# Side-chain requirements of an antibody against a Dabb family protein

The starting design is an antibody Fv that sits mainly against a helical surface of its target, a Dabb family protein from Spirosoma.

Target sequence: MFVHTVFFWLHHPESQDDHTALRAGLETLKAVTEITTVYIGTPAETRRPVIDHSYDFALTLVFADQAAHDVYQTHPVHLAFVDKCAHLWQRVQIYDAVS

Starting design: VH: EVQLVESGGALVQPGRSLRLSCAASGFTLSGYDMHWVRQAPGKGLEWVSGIYSSDSNIGYADSVKGRFTISRDNAKNSLYLQVNSLRAEDTALYYCVKRDFDFDDEKGTVDLSNYWGQGTLVTVSS VL: DIVMTQFPLSLPVTPGEPASISCRSSQSHLDDLYRYLLDWYLQKPGQSPQLLIYLVFNRFSGVPDRFSGSGSGTDFTLKISRVEAEDVGVYYCMQPGLQSTFGQGTRLEIK

Structure prediction before any mutation:
Amino acid sequence: MFVHTVFFWLHHPESQDDHTALRAGLETLKAVTEITTVYIGTPAETRRPVIDHSYDFALTLVFADQAAHDVYQTHPVHLAFVDKCAHLWQRVQIYDAVS
Amino acid sequence: EVQLVESGGALVQPGRSLRLSCAASGFTLSGYDMHWVRQAPGKGLEWVSGIYSSDSNIGYADSVKGRFTISRDNAKNSLYLQVNSLRAEDTALYYCVKRDFDFDDEKGTVDLSNYWGQGTLVTVSS
Amino acid sequence: DIVMTQFPLSLPVTPGEPASISCRSSQSHLDDLYRYLLDWYLQKPGQSPQLLIYLVFNRFSGVPDRFSGSGSGTDFTLKISRVEAEDVGVYYCMQPGLQSTFGQGTRLEIK
């Protein structure tokens, strides 16, 4: 199992239009059949010093294996999402994990 | 049928202003990424400005930043470029361009929508 | 500011022969999310530009399969497997973004 997790920091975190646009873009990723599970979230209300709640969106993608993840990386839906939405964020942070 | 028709180009003196217009038909302009691209006579293509998603996300080429303003009027289904403080190097054919993606969630596919108008000519000459 | 550099700038080709056009981005940052964002356009004499290839690999509707794109990151290539007379014109690469950028163009001519 290959788990691809992405955190997004918006240029304008106060903009509801930008939140709506990024959420709509992230939802298009659900159409990629190579992804077994898609989670789209925002920071929970948990507060401890070890918890980073500074991001605006969290995306978790679960793949059966690394080969499926590699197909996703060049998938037209994924590339179109990046093309349409990348101007919305100032920073992304990615963590990949295997099990 | 998508069509983009530009207007407002003219022969003007340096330092003057124009408003370029692009009338869109065959689609609703709001919510789509729209661009202005120019081409000086005998020269290559130069991207000028883009307006993305909502009107809050806008880009400009460094050569026009501070002088040009892109906007749209969704009620008139039209895109605009206000071109101020014109210089000789702004002489070009100005194209209105649609470049955006259409997602088909049922099929899990995406298509790029790409349409160019015929352009409107701006000539800046003393 | 991003600069897109095309090579060659002038490309004389015998009909039926292959052609290859290169495009290099000055963008040096290592954001993998942008590594496959590149379009190719053809401007035939007296016409508005027309899209050939988008997102590095994808032929636009109606584009013949003799056109193909490849590359990633900063280095991209357009290939024409067999040049035809209708392929004459100027080819531009374009990197999309908040500021989009065209290359300076490659003029393809039949010799």

All structures and changes in binding described here are computed, not measured in the laboratory. Numbering is sequential along each chain.

In CDR-H3, heavy-chain R99 and D100 form salt bridges with target D83 and K84, respectively, while heavy-chain F101, F103 and V110 gather around target A80. Heavy-chain Y52 and N57 lie against target H87. Light-chain Y36, L37 and L55 cover target L79, and light-chain L33 and Y34 extend the interface to target A86, W89 and V92.

## Candidate 1

Predicted affinity after light-chain Y34G stands far below that of the starting design. The tyrosine rests on target A86, whereas glycine only grazes target I94. The pose shifts, and heavy-chain F103 and V110 lose part of their packing. Removing the side chain and freeing the backbone probably unsettles a loop that helps position the antibody.

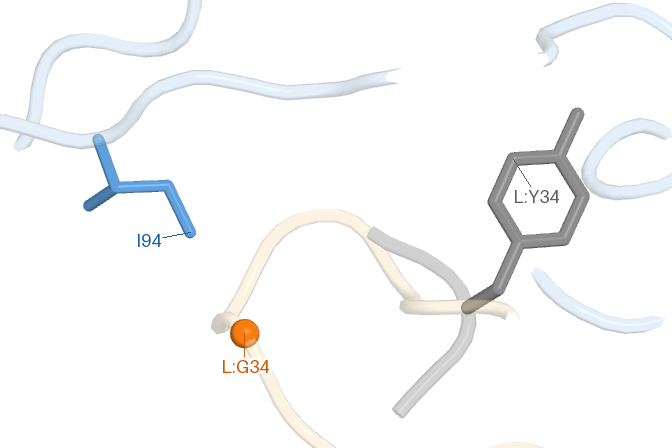
Light-chain Y34G near target I94, with the old binder laid onto the new pose, the old side chain gray, the new residue orange and the target blue. In every panel, a dashed line is a polar contact in that particular model; some don't hold up in repeat predictions, and the text doesn't count them.

## Candidate 2

The variant combining heavy-chain Y52F/D100S with light-chain Y34W has a much lower computed affinity than the starting design. The new rings keep the contacts with target H87 and A86, but serine reduces the salt bridge with target K84 to a hydrogen bond. Lost charge pairing is a plausible cause, although the replacements cannot be separated.

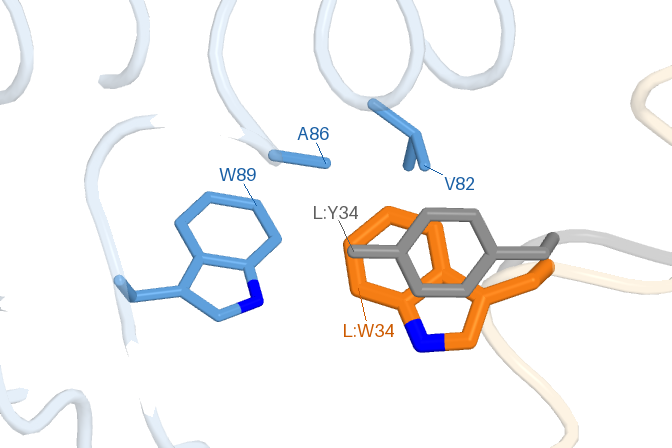
Light-chain Y34W beside target V82, A86 and W89.

## Candidate 3

With heavy-chain Y52N and light-chain Y36R/F57Y in place, the target is predicted to be engaged about as well as by the starting design. Asparagine nearly lets go of target H87, and arginine exchanges packing on target T74 and L79 for a hydrogen bond to Q73. The new tyrosine reaches target L79 as well as T74, so gains may offset losses. The starting design is retained.

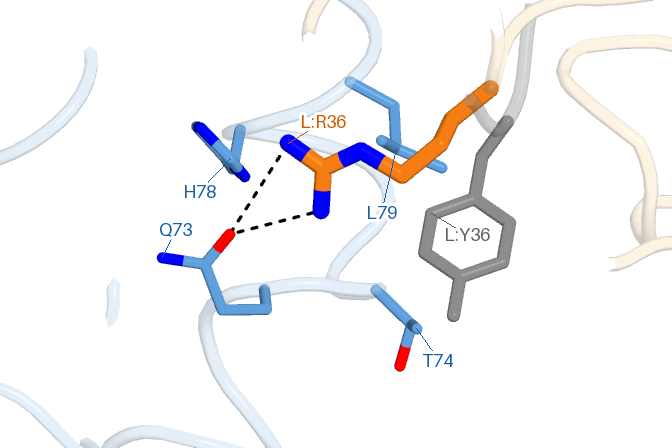
Light-chain Y36R with target Q73, T74, H78 and L79.

## Candidate 4

Modelled affinity after heavy-chain N57D/F103V and light-chain L37D falls far below that of the starting design. Each new aspartate lies near a like charge, target D18 for the heavy chain and target D83 for the light. Valine also fails to reach target A80, and the leucine's packing on target L79 and V82 disappears. Repulsion and reduced nonpolar contact could both contribute.

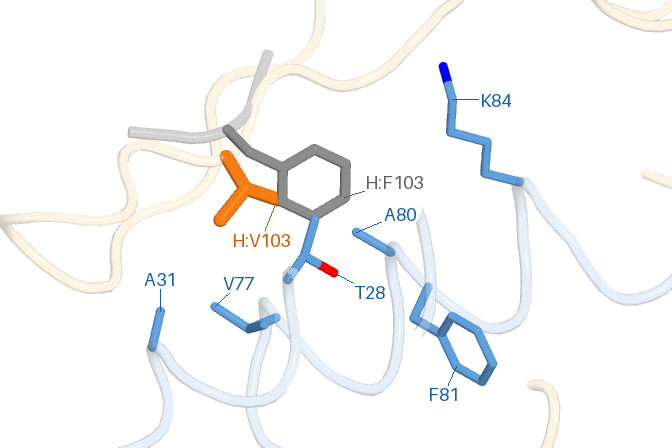
Heavy-chain F103V among target T28, A31, V77, A80, F81 and K84.

## Candidate 5

The heavy-chain F101L variant is expected to have a lower affinity than the starting design. Leucine still meets target A80 and D83, but heavy-chain F103 and light-chain L55 lose the former, and light-chain P96 loses the latter. The broad phenyl ring seems to support the surrounding packing in a way that leucine does not.

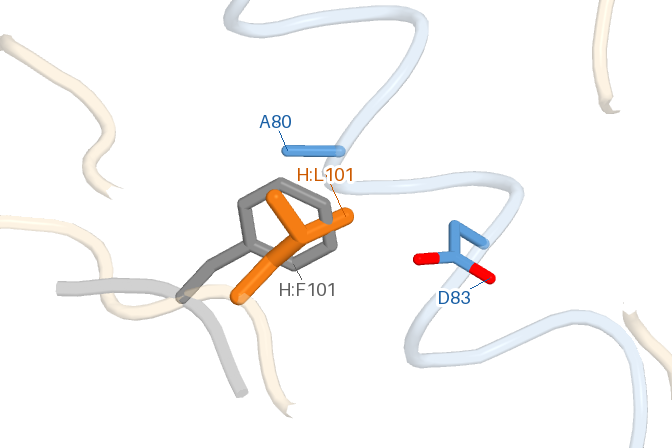
Heavy-chain F101L against target A80 and D83.

## Candidate 6

With light-chain N58Y in place, predicted engagement of the target is better than in the starting design. Asparagine scarcely reaches target P76. The longer tyrosine lies against that proline and forms a hydrogen bond with the backbone of target T74. Aromatic rings pair well with proline, which may explain the gain. This candidate becomes the best design so far.

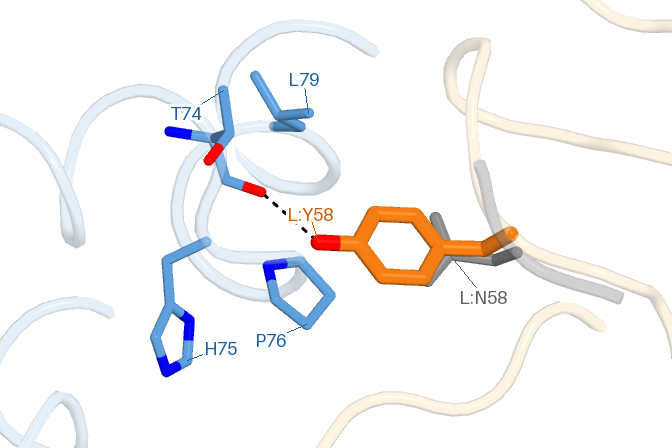
Light-chain N58Y beside target T74, H75, P76 and L79.

## Candidate 7

Computed affinity after heavy-chain F101L, now alongside light-chain Y58, stands below that of the best design so far. Leucine again keeps its own contacts while the same neighbours lose theirs with target A80 and D83. The preference for phenylalanine thus holds in both backgrounds.

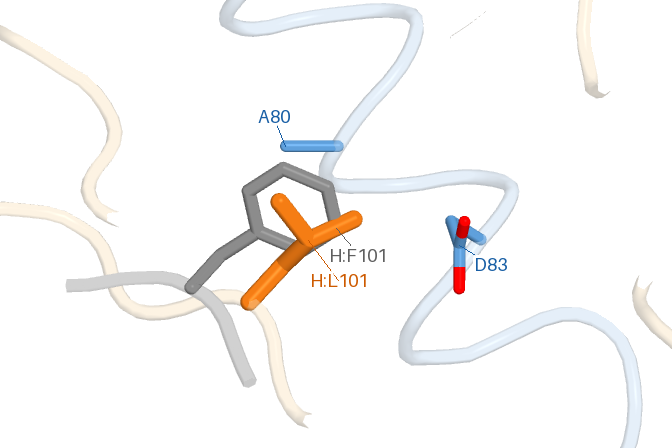
Heavy-chain F101L with target A80 and D83.

## Candidate 8

The variant carrying heavy-chain D105E and light-chain Y36H/L37E has a far lower predicted affinity than the best design so far. The heavy-chain position remains peripheral. Histidine, however, gives up the tyrosine's hold on target T74 and L79, and the light-chain glutamate puts an acid against target V82 and D83, where leucine lay. As in candidate 4, an acid here is a likely liability, though neither candidate isolates it.

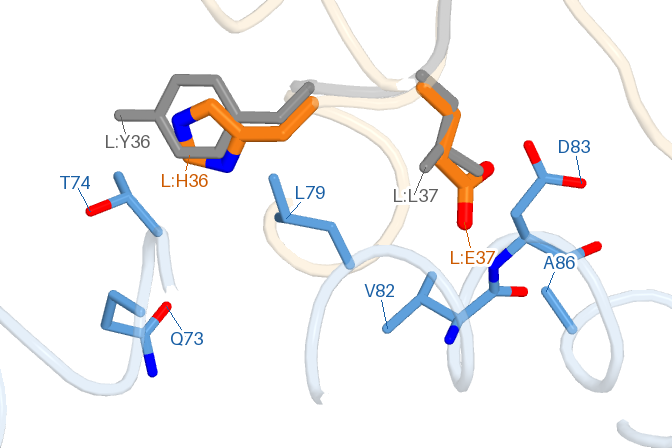
Light-chain Y36H/L37E facing target Q73, T74, L79, V82, D83 and A86.

## Candidate 9

With heavy-chain V110A in place, modelled binding is about as good as in the best design so far. Alanine keeps target V77 but releases P76 and A80. Elsewhere, heavy-chain F103 gains target K84 and light-chain Y34 gains a hydrogen bond to target W89, perhaps in compensation. The replacement is not carried forward.

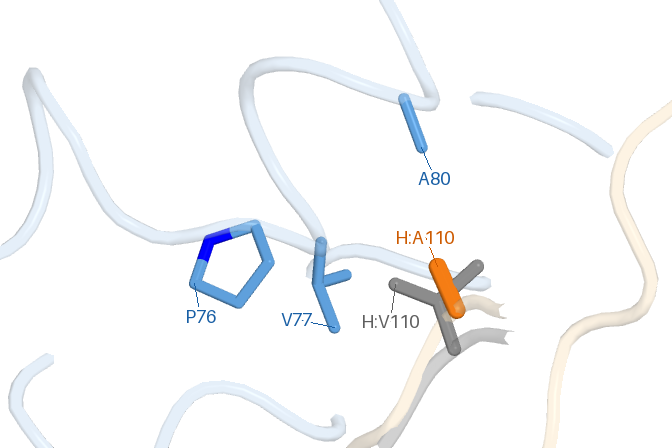
Heavy-chain V110A near target P76, V77 and A80.

## Candidate 10

Predicted affinity after heavy-chain F101A lies far below that of the best design so far. Alanine touches target A80 but no longer D83, and neighbouring contacts are lost as they are with leucine. The order of phenylalanine, then leucine, then alanine suggests that this site rewards a large side chain that fills it.

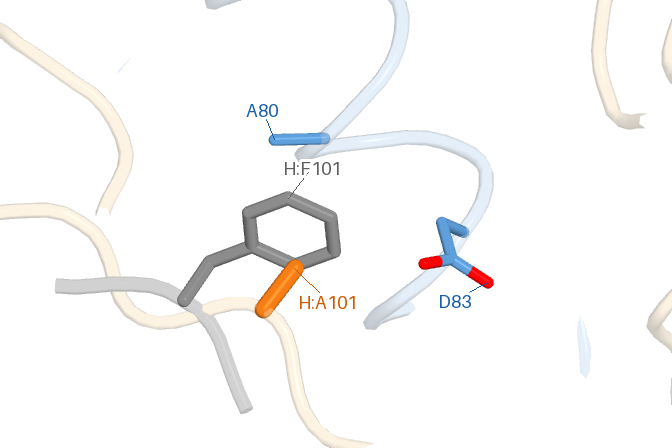
Heavy-chain F101A opposite target A80 and D83.

## Candidate 11

The variant with heavy-chain S56R/R99G and light-chain L33I is computed to bind much more weakly than the best design so far. The new arginine meets target H12 and pairs with E14, while isoleucine shifts the light-chain contact from target V92 to V82 and W89. Glycine abolishes the salt bridge to target D83. A new charge pair at the rim probably cannot make up for losing a central one.

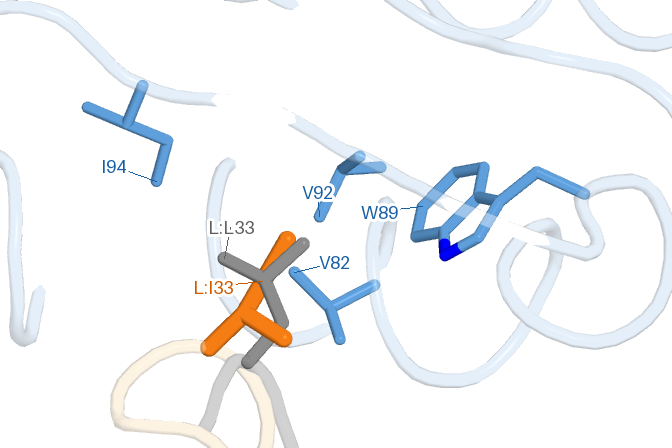
Light-chain L33I among target V82, W89, V92 and I94.

## Candidate 12

With heavy-chain N57I and light-chain L33I/Y58F in place, the target is expected to be held about as well as by the best design so far. Hydrogen bonds to target D18 and T74 disappear, but packing on H87 and P76 persists, and light-chain I33 meets target V82 in place of V92. The ring at light-chain position 58 may therefore matter more than its hydroxyl, although new contacts from light-chain Y34 could mask a cost. None of these replacements is kept.

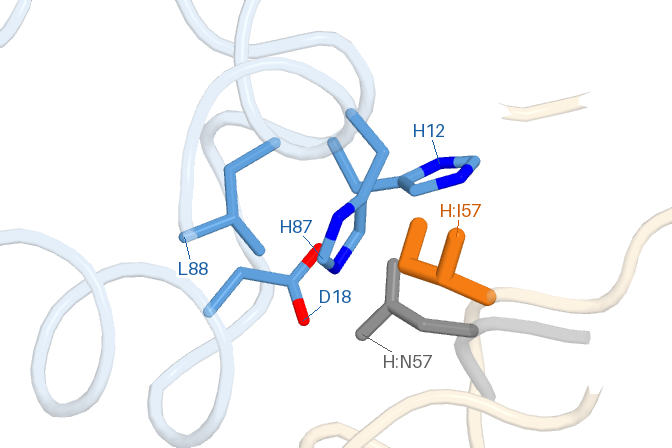
Heavy-chain N57I near target H12, D18, H87 and L88.

## Candidate 13

Modelled affinity after heavy-chain S54T stands roughly level with that of the best design so far. Threonine preserves the contact with target D17 and adds packing and a hydrogen bond to D18, while light-chain F57 loses target T74. The added contacts bring no evident net benefit, and serine stays.

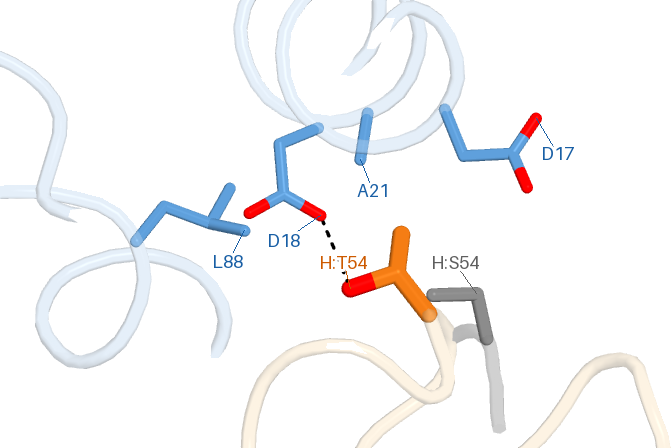
Heavy-chain S54T beside target D17, D18, A21 and L88.

## Candidate 14

The light-chain Y34R/Y36S/L55A variant has a lower predicted affinity than the best design so far. Arginine maintains the contact with target A86, but serine leaves target T74 and only brushes L79. Alanine keeps target L79 while losing A80 and D83. Thinner coverage of the helix by these smaller side chains is a reasonable explanation.

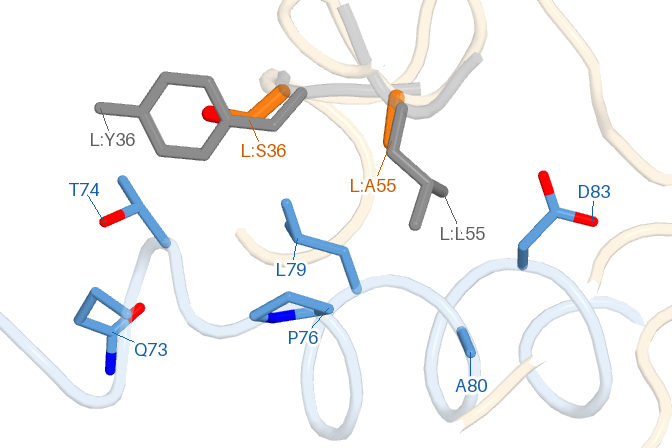
Light-chain Y36S/L55A with target Q73, T74, P76, L79, A80 and D83.

## Candidate 15

With heavy-chain S56T in place, computed engagement roughly matches that of the best design so far. Serine only skims target S15 and D18, whereas threonine forms a hydrogen bond with D18. Such a bond at the rim may gain little because it displaces bonds to water. The replacement is not adopted.

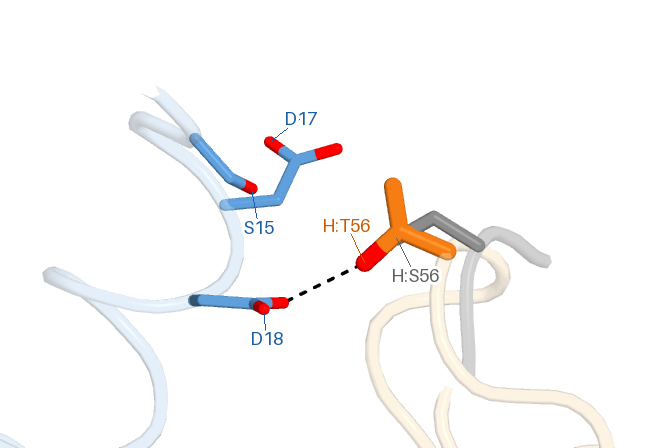
Heavy-chain S56T near target S15, D17 and D18.

## Candidate 16

Predicted affinity after heavy-chain N57S and light-chain Y34E/L37I stands above that of the best design so far. Isoleucine adds target L79 to the contacts with V82 and D83 that leucine makes in this background, and glutamate still rests on target A86. Serine gives up the hydrogen bond to target D18 and most contact with H87. Heavy-chain D55 now forms a hydrogen bond with target H87 and lies against L88, despite approaching the like charge of target D18. Either the light-chain packing or this rearrangement could underlie the gain, and all three replacements are carried forward.

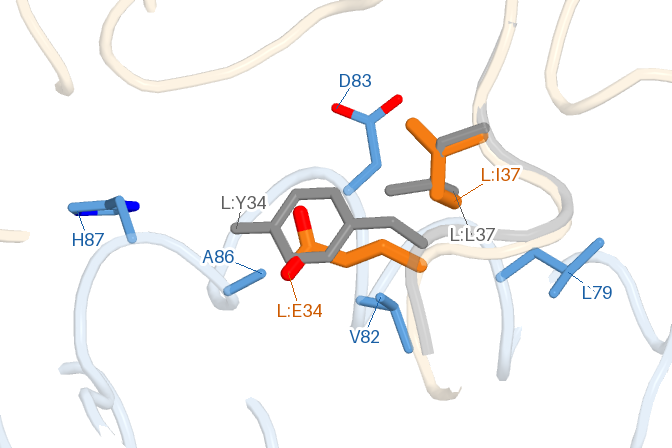
Light-chain Y34E/L37I along target L79, V82, D83, A86 and H87.

## Candidate 17

In this new background, the heavy-chain S56T variant has a lower modelled affinity than the best design so far. Serine has no stable contact here, and threonine merely grazes target D17 and D18. Meanwhile, heavy-chain D55 loses target H87 and L88, and light-chain R35 loses its hydrogen bond to target Q73. A previously neutral replacement thus appears to disturb the rearranged loop, and it is set aside.

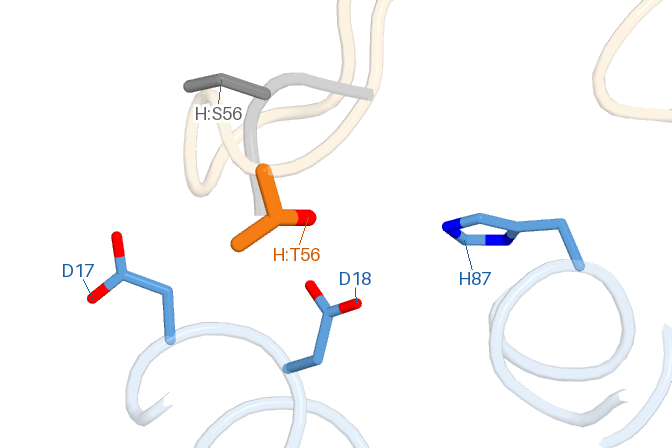
Heavy-chain S56T with target D17, D18 and H87.

## The final design and the target's preferences

The best design overall is candidate 16, which carries heavy-chain N57S and light-chain Y34E/L37I/N58Y. Its interface is modelled with confidence, and its predicted binding is far better than that of the starting design.

Final design: VH: EVQLVESGGALVQPGRSLRLSCAASGFTLSGYDMHWVRQAPGKGLEWVSGIYSSDSSIGYADSVKGRFTISRDNAKNSLYLQVNSLRAEDTALYYCVKRDFDFDDEKGTVDLSNYWGQGTLVTVSS VL: DIVMTQFPLSLPVTPGEPASISCRSSQSHLDDLERYILDWYLQKPGQSPQLLIYLVFYRFSGVPDRFSGSGSGTDFTLKISRVEAEDVGVYYCMQPGLQSTFGQGTRLEIK

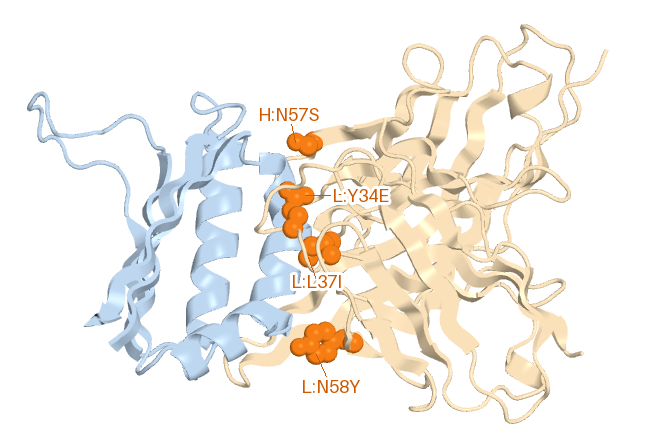
The final complex, with the target pale blue, the binder pale orange and the side chains that differ from the start as orange spheres.

The predictions favor close, largely nonpolar coverage of the target helix from P76 to D83, supported by complementary charges. Single replacements give the clearest evidence: phenylalanine at heavy-chain position 101 over target A80 and D83, and tyrosine at light-chain position 58 against target P76, where phenylalanine may also serve. Light-chain position 34 appears to need a side chain that reaches target A86, though not necessarily an aromatic one.

Combined replacements suggest, less firmly, keeping heavy-chain R99 and D100 paired with target D83 and K84, and retaining substantial hydrophobic side chains at heavy-chain position 103 and light-chain positions 37 and 55. Heavy-chain position 110 tolerates a smaller residue, and extra hydrogen bonds to target D18 offer little.

The predictions disfavor glycine at light-chain position 34, smaller residues at heavy-chain position 101 and, probably, acids at light-chain position 37. Once heavy-chain D55 engages target H87 and L88, they also favor serine over threonine at heavy-chain position 56.